Side-chain substitutions in a nanobody against a lipocalin-like protein

The target was a lipocalin-like domain-containing protein from Cyclobacteriaceae, with the sequence: MKRPTLIYLLGMFLSSCALLEDNNSQVSTEVRNSSELTEILTSATGLSIITFIEDGRDKTSQFSGYIFSFNTDGSVRASLNGIDISGTYRVFRDDGRLELEMDFPLNSPLYELDDDWYFESKTSDTLSFEDSGDRLVFQF

The starting nanobody (VHH) had the sequence: QVQLQESGGGLVQPGGSLRLSCAASGSISSIEMMGWYRQPPGKQREWVATILRDGSTLYADSVKGRFAISRDNAKNTVYLQMNDLKPEDTAVYYCNAYKDDDWSWGQGTQVTVSS

Predicted starting complex, target first:
Amino acid sequence: MKRPTLIYLLGMFLSSCALLEDNNSQVSTEVRNSSELTEILTSATGLSIITFIEDGRDKTSQFSGYIFSFNTDGSVRASLNGIDISGTYRVFRDDGRLELEMDFPLNSPLYELDDDWYFESKTSDTLSFEDSGDRLVFQF
Amino acid sequence: QVQLQESGGGLVQPGGSLRLSCAASGSISSIEMMGWYRQPPGKQREWVATILRDGSTLYADSVKGRFAISRDNAKNTVYLQMNDLKPEDTAVYYCNAYKDDDWSWGQGTQVTVSS
């Protein structure tokens, strides 16, 4: 009964394209419009900042411990040890690019997030944005 | 409205120390969060340190091990002890406070680190 082994080896050689498609399906950037991005943000139970780079400087540590919640009313809440800091956000398309605009009051320690962030990609556990070489990455 | 006034800034040589004070117009024991920020010449304001109501502290990486934030509730004052000062620490230093969904800021105190 050696024929089943040959069949399994042949099956491996046929799957080059299938392996490519499996790899392609793991690199998801399919967020098509502002409604989809908004749903992703508002459905999350809380987001952490795992990357914040501004002018080539890694400033991630200043957001350590903050958990972000995006609400359907256009508010965003950043919580640190039960202390809440409120801002607002918008999701829209500008010049064919999907963006997240956040607005924290200028007197807030979170004002560095106060910018337009172009959507870059989504994975199973991250949501990535950029702006002219600056980076912002949330983790679910 | 909580009023905040910074003091203790000045000119100091590299490697020197300063202690900044932030005096509040009222009790600070109920203030949820207080902190220090700085604005270097020609740059945006940046976070330096935070002290929470429960006494926990957080620091920017650039100042860890050199700066210490503390509070004295009896004096309604928050301090920033600044050691091993470097020219890049030159800035206007601001104190802030978060209470009752409101932020209050001081007017700032100048720190200049120059040989």
């Amino acid at each position: 009964m050696k024929r089943p082994t040959l069949i399994y080896l042949l099956g491996m050689f046929l799957s080059s394209c299938a392996l490519l498609e499996d790899n392609n399906s793991q690199v998801s950037t399919e967020v098509r419009n502002s409604s989809e991005l908004t749903e992703i943000l508002t459905s999350a139970t809380g987001l952490s900042i795992i990357t914040f780079i501004e002018d080539g400087r890694d400033k991630t540590s200043q957001f350590s411990g903050y958990i972000f919640s995006f609400n359907t009313d256009g508010s965003v809440r950043a919580s640190l040890n039960g202390i809440d800091i409120s801002g607002t956000y918008r999701v829209f398309r500008d010049d064919g690019r999907l963006e997240l605009e956040m607005d924290f009051p200028l007197n807030s320690p979170l004002y560095e997030l106060d910018d337009d962030w172009y959507f870059e990609s989504k994975t199973s556990d991250t949501l990535s944005f950029e702006d002219s070489g600056d980076r912002l990455v949330f983790q679910f | 409205q909580v009023q905040l006034q910074e003091s203790g800034g000045g000119l100091v040589q590299p490697g020197g120390s300063l202690r900044l004070s932030c005096a509040a117009s009222g009790s600070i024991s109920s203030i949820e969060m207080m902190g220090w920020y700085r604005q270097p010449p020609g740059k945006q304001r940046e976070w330096v340190a935070t002290i929470l109501r429960d006494g926990s502290t957080l620091y920017a990486d650039s100042v860890k091990g050199r700066f210490a934030i503390s509070r004295d509730n009896a004096k309604n004052t928050v301090y920033l002890q600044m050691n091993d000062l470097k020219p890049e620490d030159t800035a206007v230093y601001y104190c802030n406070a978060y209470k009752d969904d409101d932020w209050s800021w001081g007017q700032g105190t100048q720190v200049t680190v120059s040989s």

The site included a strand region of the target, from Leu80 to Ile85, and the stretch from Asn107 to Pro109, with Ser61 and Gln62 also taking part. All three of the nanobody's CDR loops contacted the target, as did framework residues such as Tyr37, Trp47 and Trp105. Residues are numbered sequentially along each chain, not by an antibody convention.

All structures, and all judgments of whether binding rose, fell or held, were computed rather than measured. Each mutant was made from, and compared with, the best design up to that point, called the working design.

The first mutant, L52N, replaced a CDR2 leucine that lay against the target's Asn81 and Ile83. Relative to the starting design, binding was predicted to deteriorate. The mutant could not be placed reliably on the target. A polar amide probably made a poor neighbor for the hydrocarbon side chain of Ile83.

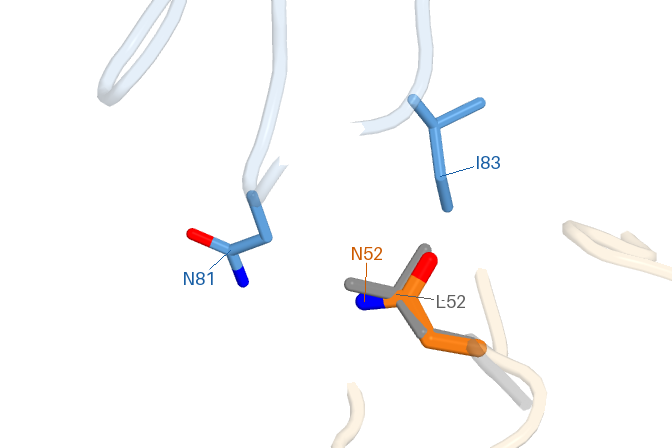
L52N overlaid on the earlier design's pose, with the old side chain in gray, the new one in orange, and target Asn81 and Ile83 in blue. Here and below, any dashes link polar atoms that lie close in one sampled model; the text goes by what most predictions agree on, which may be fewer bonds.

L52V + D54N changed the same leucine along with Asp54, which had no lasting contact with the target. In the model, binding moved upward, and this mutant became the working design. Val52 only grazed Asn81 and Ile83, and Asn54 found no stable partner, but the binder's Met33 now reached the target's Leu80. A smaller nonpolar side chain may have let the loops settle closer, or losing a negative charge may have suited this acidic target. Neither substitution was tested alone.

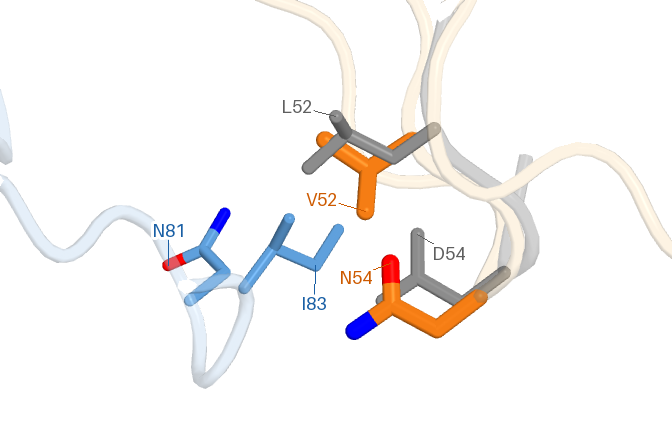
L52V + D54N with target Asn81 and Ile83.

L58F + Y98G altered both CDR2 and CDR3. Leu58 had rested on the target's Leu80, while Tyr98 had covered Ile83 and Ile85 and hydrogen-bonded to the backbone of Asp84. Predicted recognition was far poorer than in the working design. No dependable arrangement of the complex emerged. Glycine can supply none of tyrosine's side-chain contacts, but the paired change left the effect of Phe58 unknown.

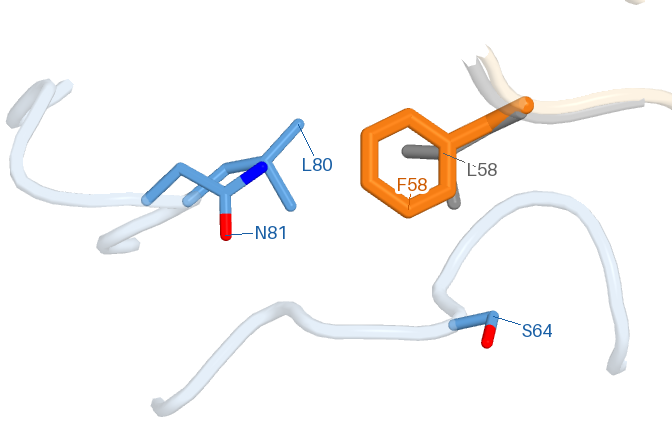
L58F overlaid on the earlier design's pose, with target Ser64, Leu80 and Asn81.

N96I replaced an asparagine at the base of CDR3 that lightly touched the target's Pro109. The computed verdict was an impaired binder. Its position on the target was uncertain, and so slight an original contact did not explain the loss. The asparagine may have helped to shape the loop.

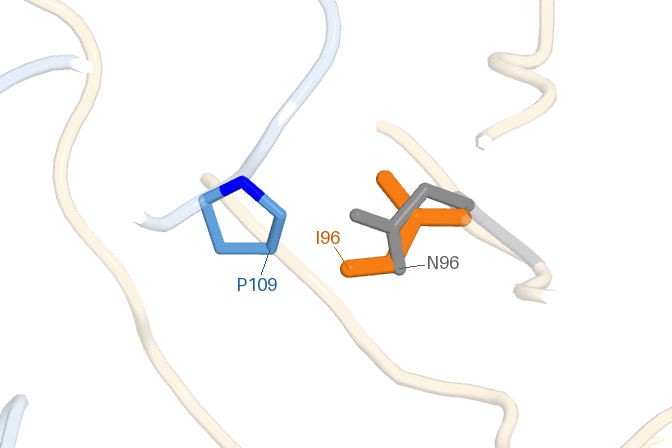
N96I with target Pro109.

Y98D + D102S exchanged the tyrosine lying over Ile83 and Ile85, together with a CDR3 aspartate that had no consistent partner. Predicted binding was greatly reduced, and the model found no convincing fit. Asp98 would have brought a negative charge to a nonpolar patch beside the target's Asp84, a plausible cause, although D102S could also have contributed.

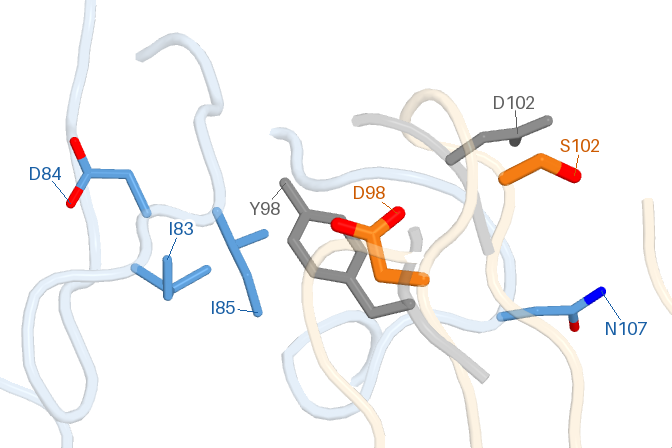
Y98D + D102S with target Ile83, Asp84, Ile85 and Asn107.

L58W substituted the leucine resting on the target's Leu80. Binding was predicted to improve, and the substitution was carried forward. Trp58 kept the Leu80 contact and extended to Ser64 and Asn81. Nearby in CDR2, Val52 now sat firmly against Ile83, and Asn54 hydrogen-bonded to Asn81. The broad indole ring apparently covered surface beyond leucine's reach and helped to seat the loop.

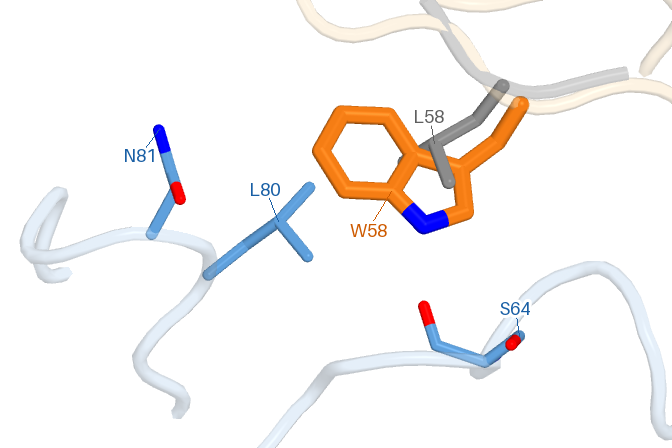
L58W with target Ser64, Leu80 and Asn81.

D101N neutralized a CDR3 aspartate that brushed the target's Asp84. Modelled binding moved neither up nor down to any clear degree, and the working design stood. Asn101 made glancing contacts with Ile85, Ser86 and Pro105, and the binder's Tyr98 leaned onto Asp84. Any repulsion between the two aspartates seemed to have mattered little.

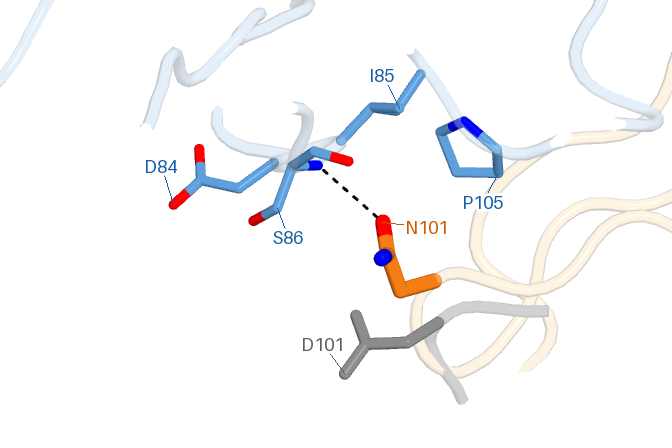
D101N with target Asp84, Ile85, Ser86 and Pro105.

W103S replaced the CDR3 tryptophan that spanned the target's Ile85, Asn107, Ser108 and Pro109. Recognition was predicted to be much poorer than in the working design. The mutant had no well-defined placement. Serine was presumably too small to bridge these two parts of the site.

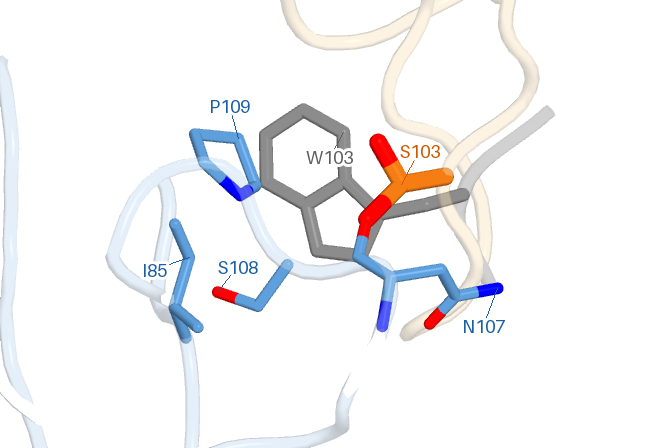
W103S with target Ile85, Asn107, Ser108 and Pro109.

D101L returned to the aspartate at the edge of the target's Asp84. The computed verdict was an improved binder, which became the working design. Leu101 also made only light contact with Asp84, so the contacts did not account for the gain. Because asparagine had brought no benefit, removal of the charge was unlikely to be the whole explanation. Leucine may have favored a suitable loop conformation.

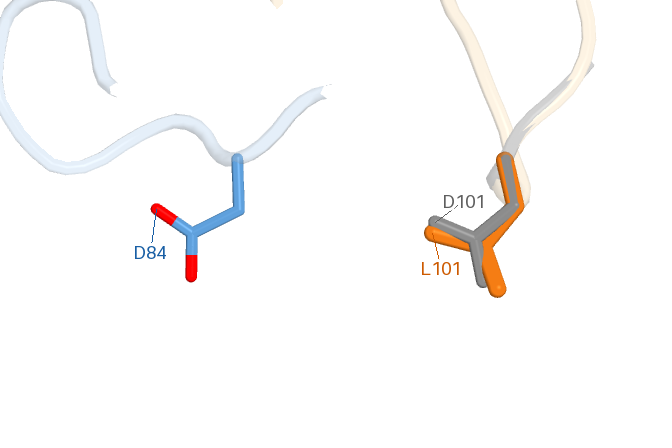
D101L with target Asp84.

Y98L replaced, by itself, the tyrosine that covered Ile83 and Ile85 and bonded to the Asp84 backbone. Predicted binding fell sharply. Leu98 merely skimmed Ile83, and the hydrogen bond was gone. The binder's Trp105 gained contact with Asn107 but did not compensate. Hydrophobic character alone appeared insufficient without tyrosine's reach and hydroxyl group.

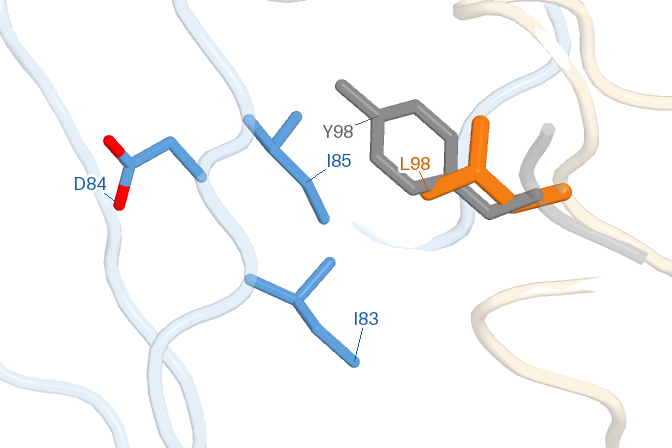
Y98L with target Ile83, Asp84 and Ile85.

S56K changed a CDR2 serine in marginal contact with the target's Asn81. Relative to the working design, binding was expected to deteriorate. Lys56 touched Asn81 just as lightly, leaving the decline unexplained by contacts. Although the target was acidic overall, the added positive charge found no salt-bridge partner.

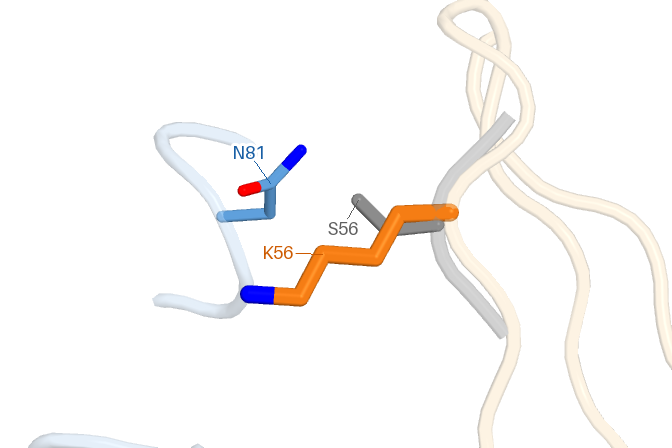
S56K with target Asn81.

T50N substituted a CDR2 threonine that just reached the target's Leu80. In the model, binding moved steeply downward. Asn50 kept that faint contact, but elsewhere the binder's Met33 left Ile83, Val52 left Asn81, and Trp103 lost a backbone hydrogen bond with Asn107. These scattered losses suggested that the compact, branched threonine had supported the arrangement of the binding face.

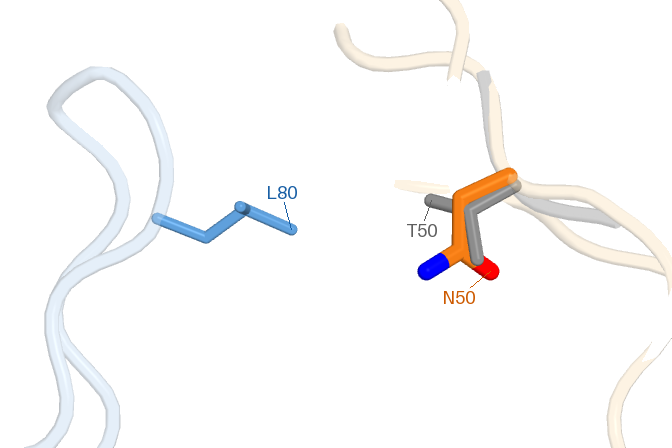
T50N with target Leu80.

Y98Q put glutamine in place of the tyrosine on the Ile83 to Ile85 segment. Predicted recognition was far weaker than in the working design. Gln98 preserved the hydrogen bond to the Asp84 backbone but lost the packing against both isoleucines, and the binder's Val52 withdrew from Asn81. The hydrogen bond was evidently not enough without the ring.

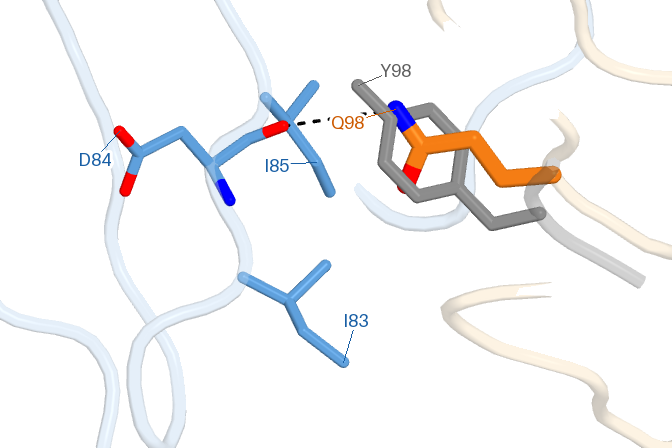
Y98Q with target Ile83, Asp84 and Ile85.

Y98H put histidine at the same position, where tyrosine had supplied both packing and a hydrogen bond. The computed verdict was a severely impaired binder. His98 made only fleeting contact with Ile83 and Asp84, although the binder's Trp105 picked up contact with Asn107. The smaller, more polar ring probably could neither cover the isoleucines nor reach the backbone as tyrosine had.

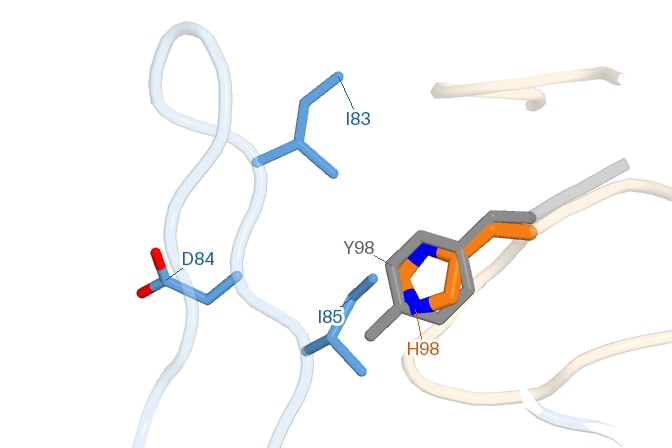
Y98H with target Ile83, Asp84 and Ile85.

N54W replaced the CDR2 asparagine that hydrogen-bonded to the target's Asn81. Predicted binding was greatly reduced, and no trustworthy complex was obtained. The earlier Asp54 had been tolerated without that bond, so the likelier problem was tryptophan's bulk, which may have crowded the target or distorted the turn.

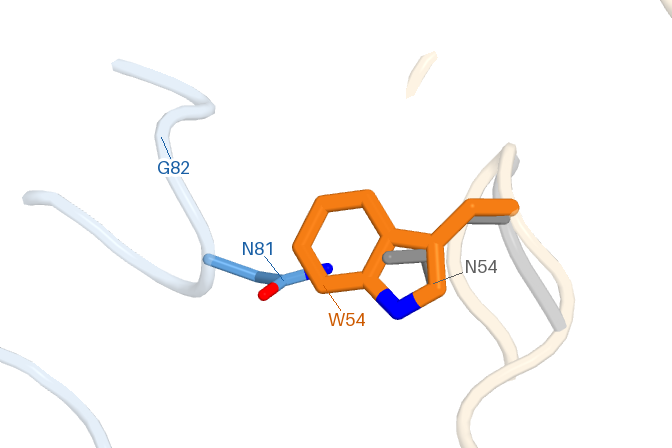
N54W overlaid on the earlier design's pose, with target Asn81 and Gly82.

E32I substituted a CDR1 glutamate whose side chain lay against the target's Ile83. Binding was predicted to deteriorate markedly. The mutant could not be positioned with confidence, and the contacts offered no clear reason. Glutamate may have packed through its methylene groups while keeping its charge in water, an arrangement that a shorter, branched side chain could not copy.

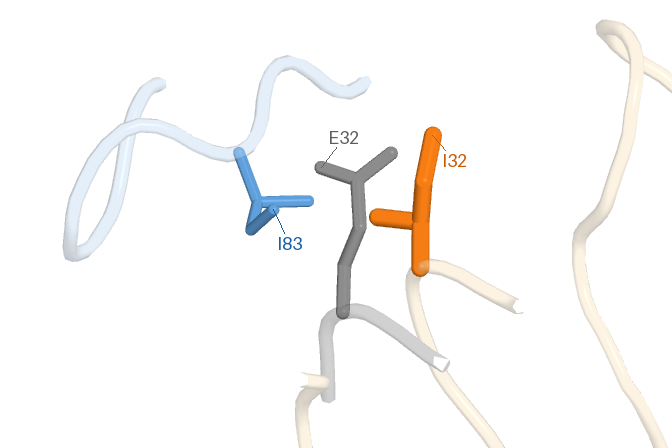
E32I with target Ile83.

The best design overall carried L52V + D54N + L58W + D101L. Its predicted binding was far better than that of the starting nanobody, although the modelled interface was only moderately certain. Its sequence was: QVQLQESGGGLVQPGGSLRLSCAASGSISSIEMMGWYRQPPGKQREWVATIVRNGSTWYADSVKGRFAISRDNAKNTVYLQMNDLKPEDTAVYYCNAYKDLDWSWGQGTQVTVSS

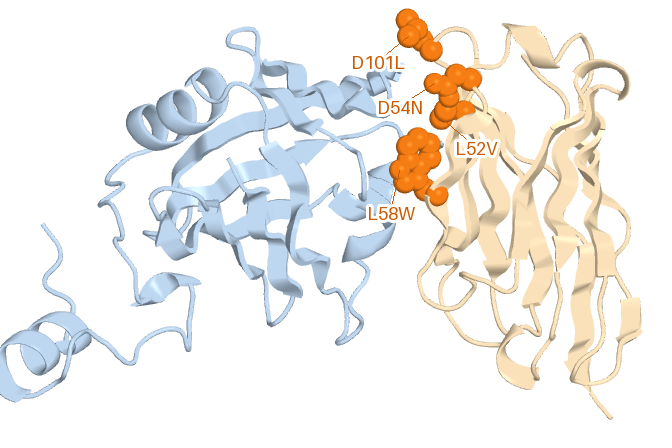
The whole final complex, with the target in pale blue, the binder in pale orange, and side chains that differ from the start as orange spheres.

The predictions favored large aromatic side chains at three binder positions. Tyr98 combined packing on the target's Ile83 and Ile85 with a hydrogen bond to the Asp84 backbone, and no replacement tried matched it. Trp103 bridged Ile85 and the Asn107 to Pro109 stretch, while Trp58 covered Ser64, Leu80 and Asn81. Around them, the predictions favored a compact nonpolar residue at 52, a small polar partner for Asn81 at 54, and, for unclear reasons, leucine at 101. The binder's Glu32, Thr50, Ser56 and Asn96 fared better than the one alternative tried for each. Its Met33 and the framework residues Tyr37, Gln44, Trp47 and Trp105 also made contacts but were never varied, nor was Lys43, which sat near the like charge of the target's Arg57.

The changes disfavored by the predictions were shrinking the side chains at 98 or 103, placing asparagine at 50 or 52, adding bulk at 54, and introducing lysine at 56. Extra hydrophobicity gave no general advantage in the models, helping at 58 and 101 but harming at 32, 54 and 96.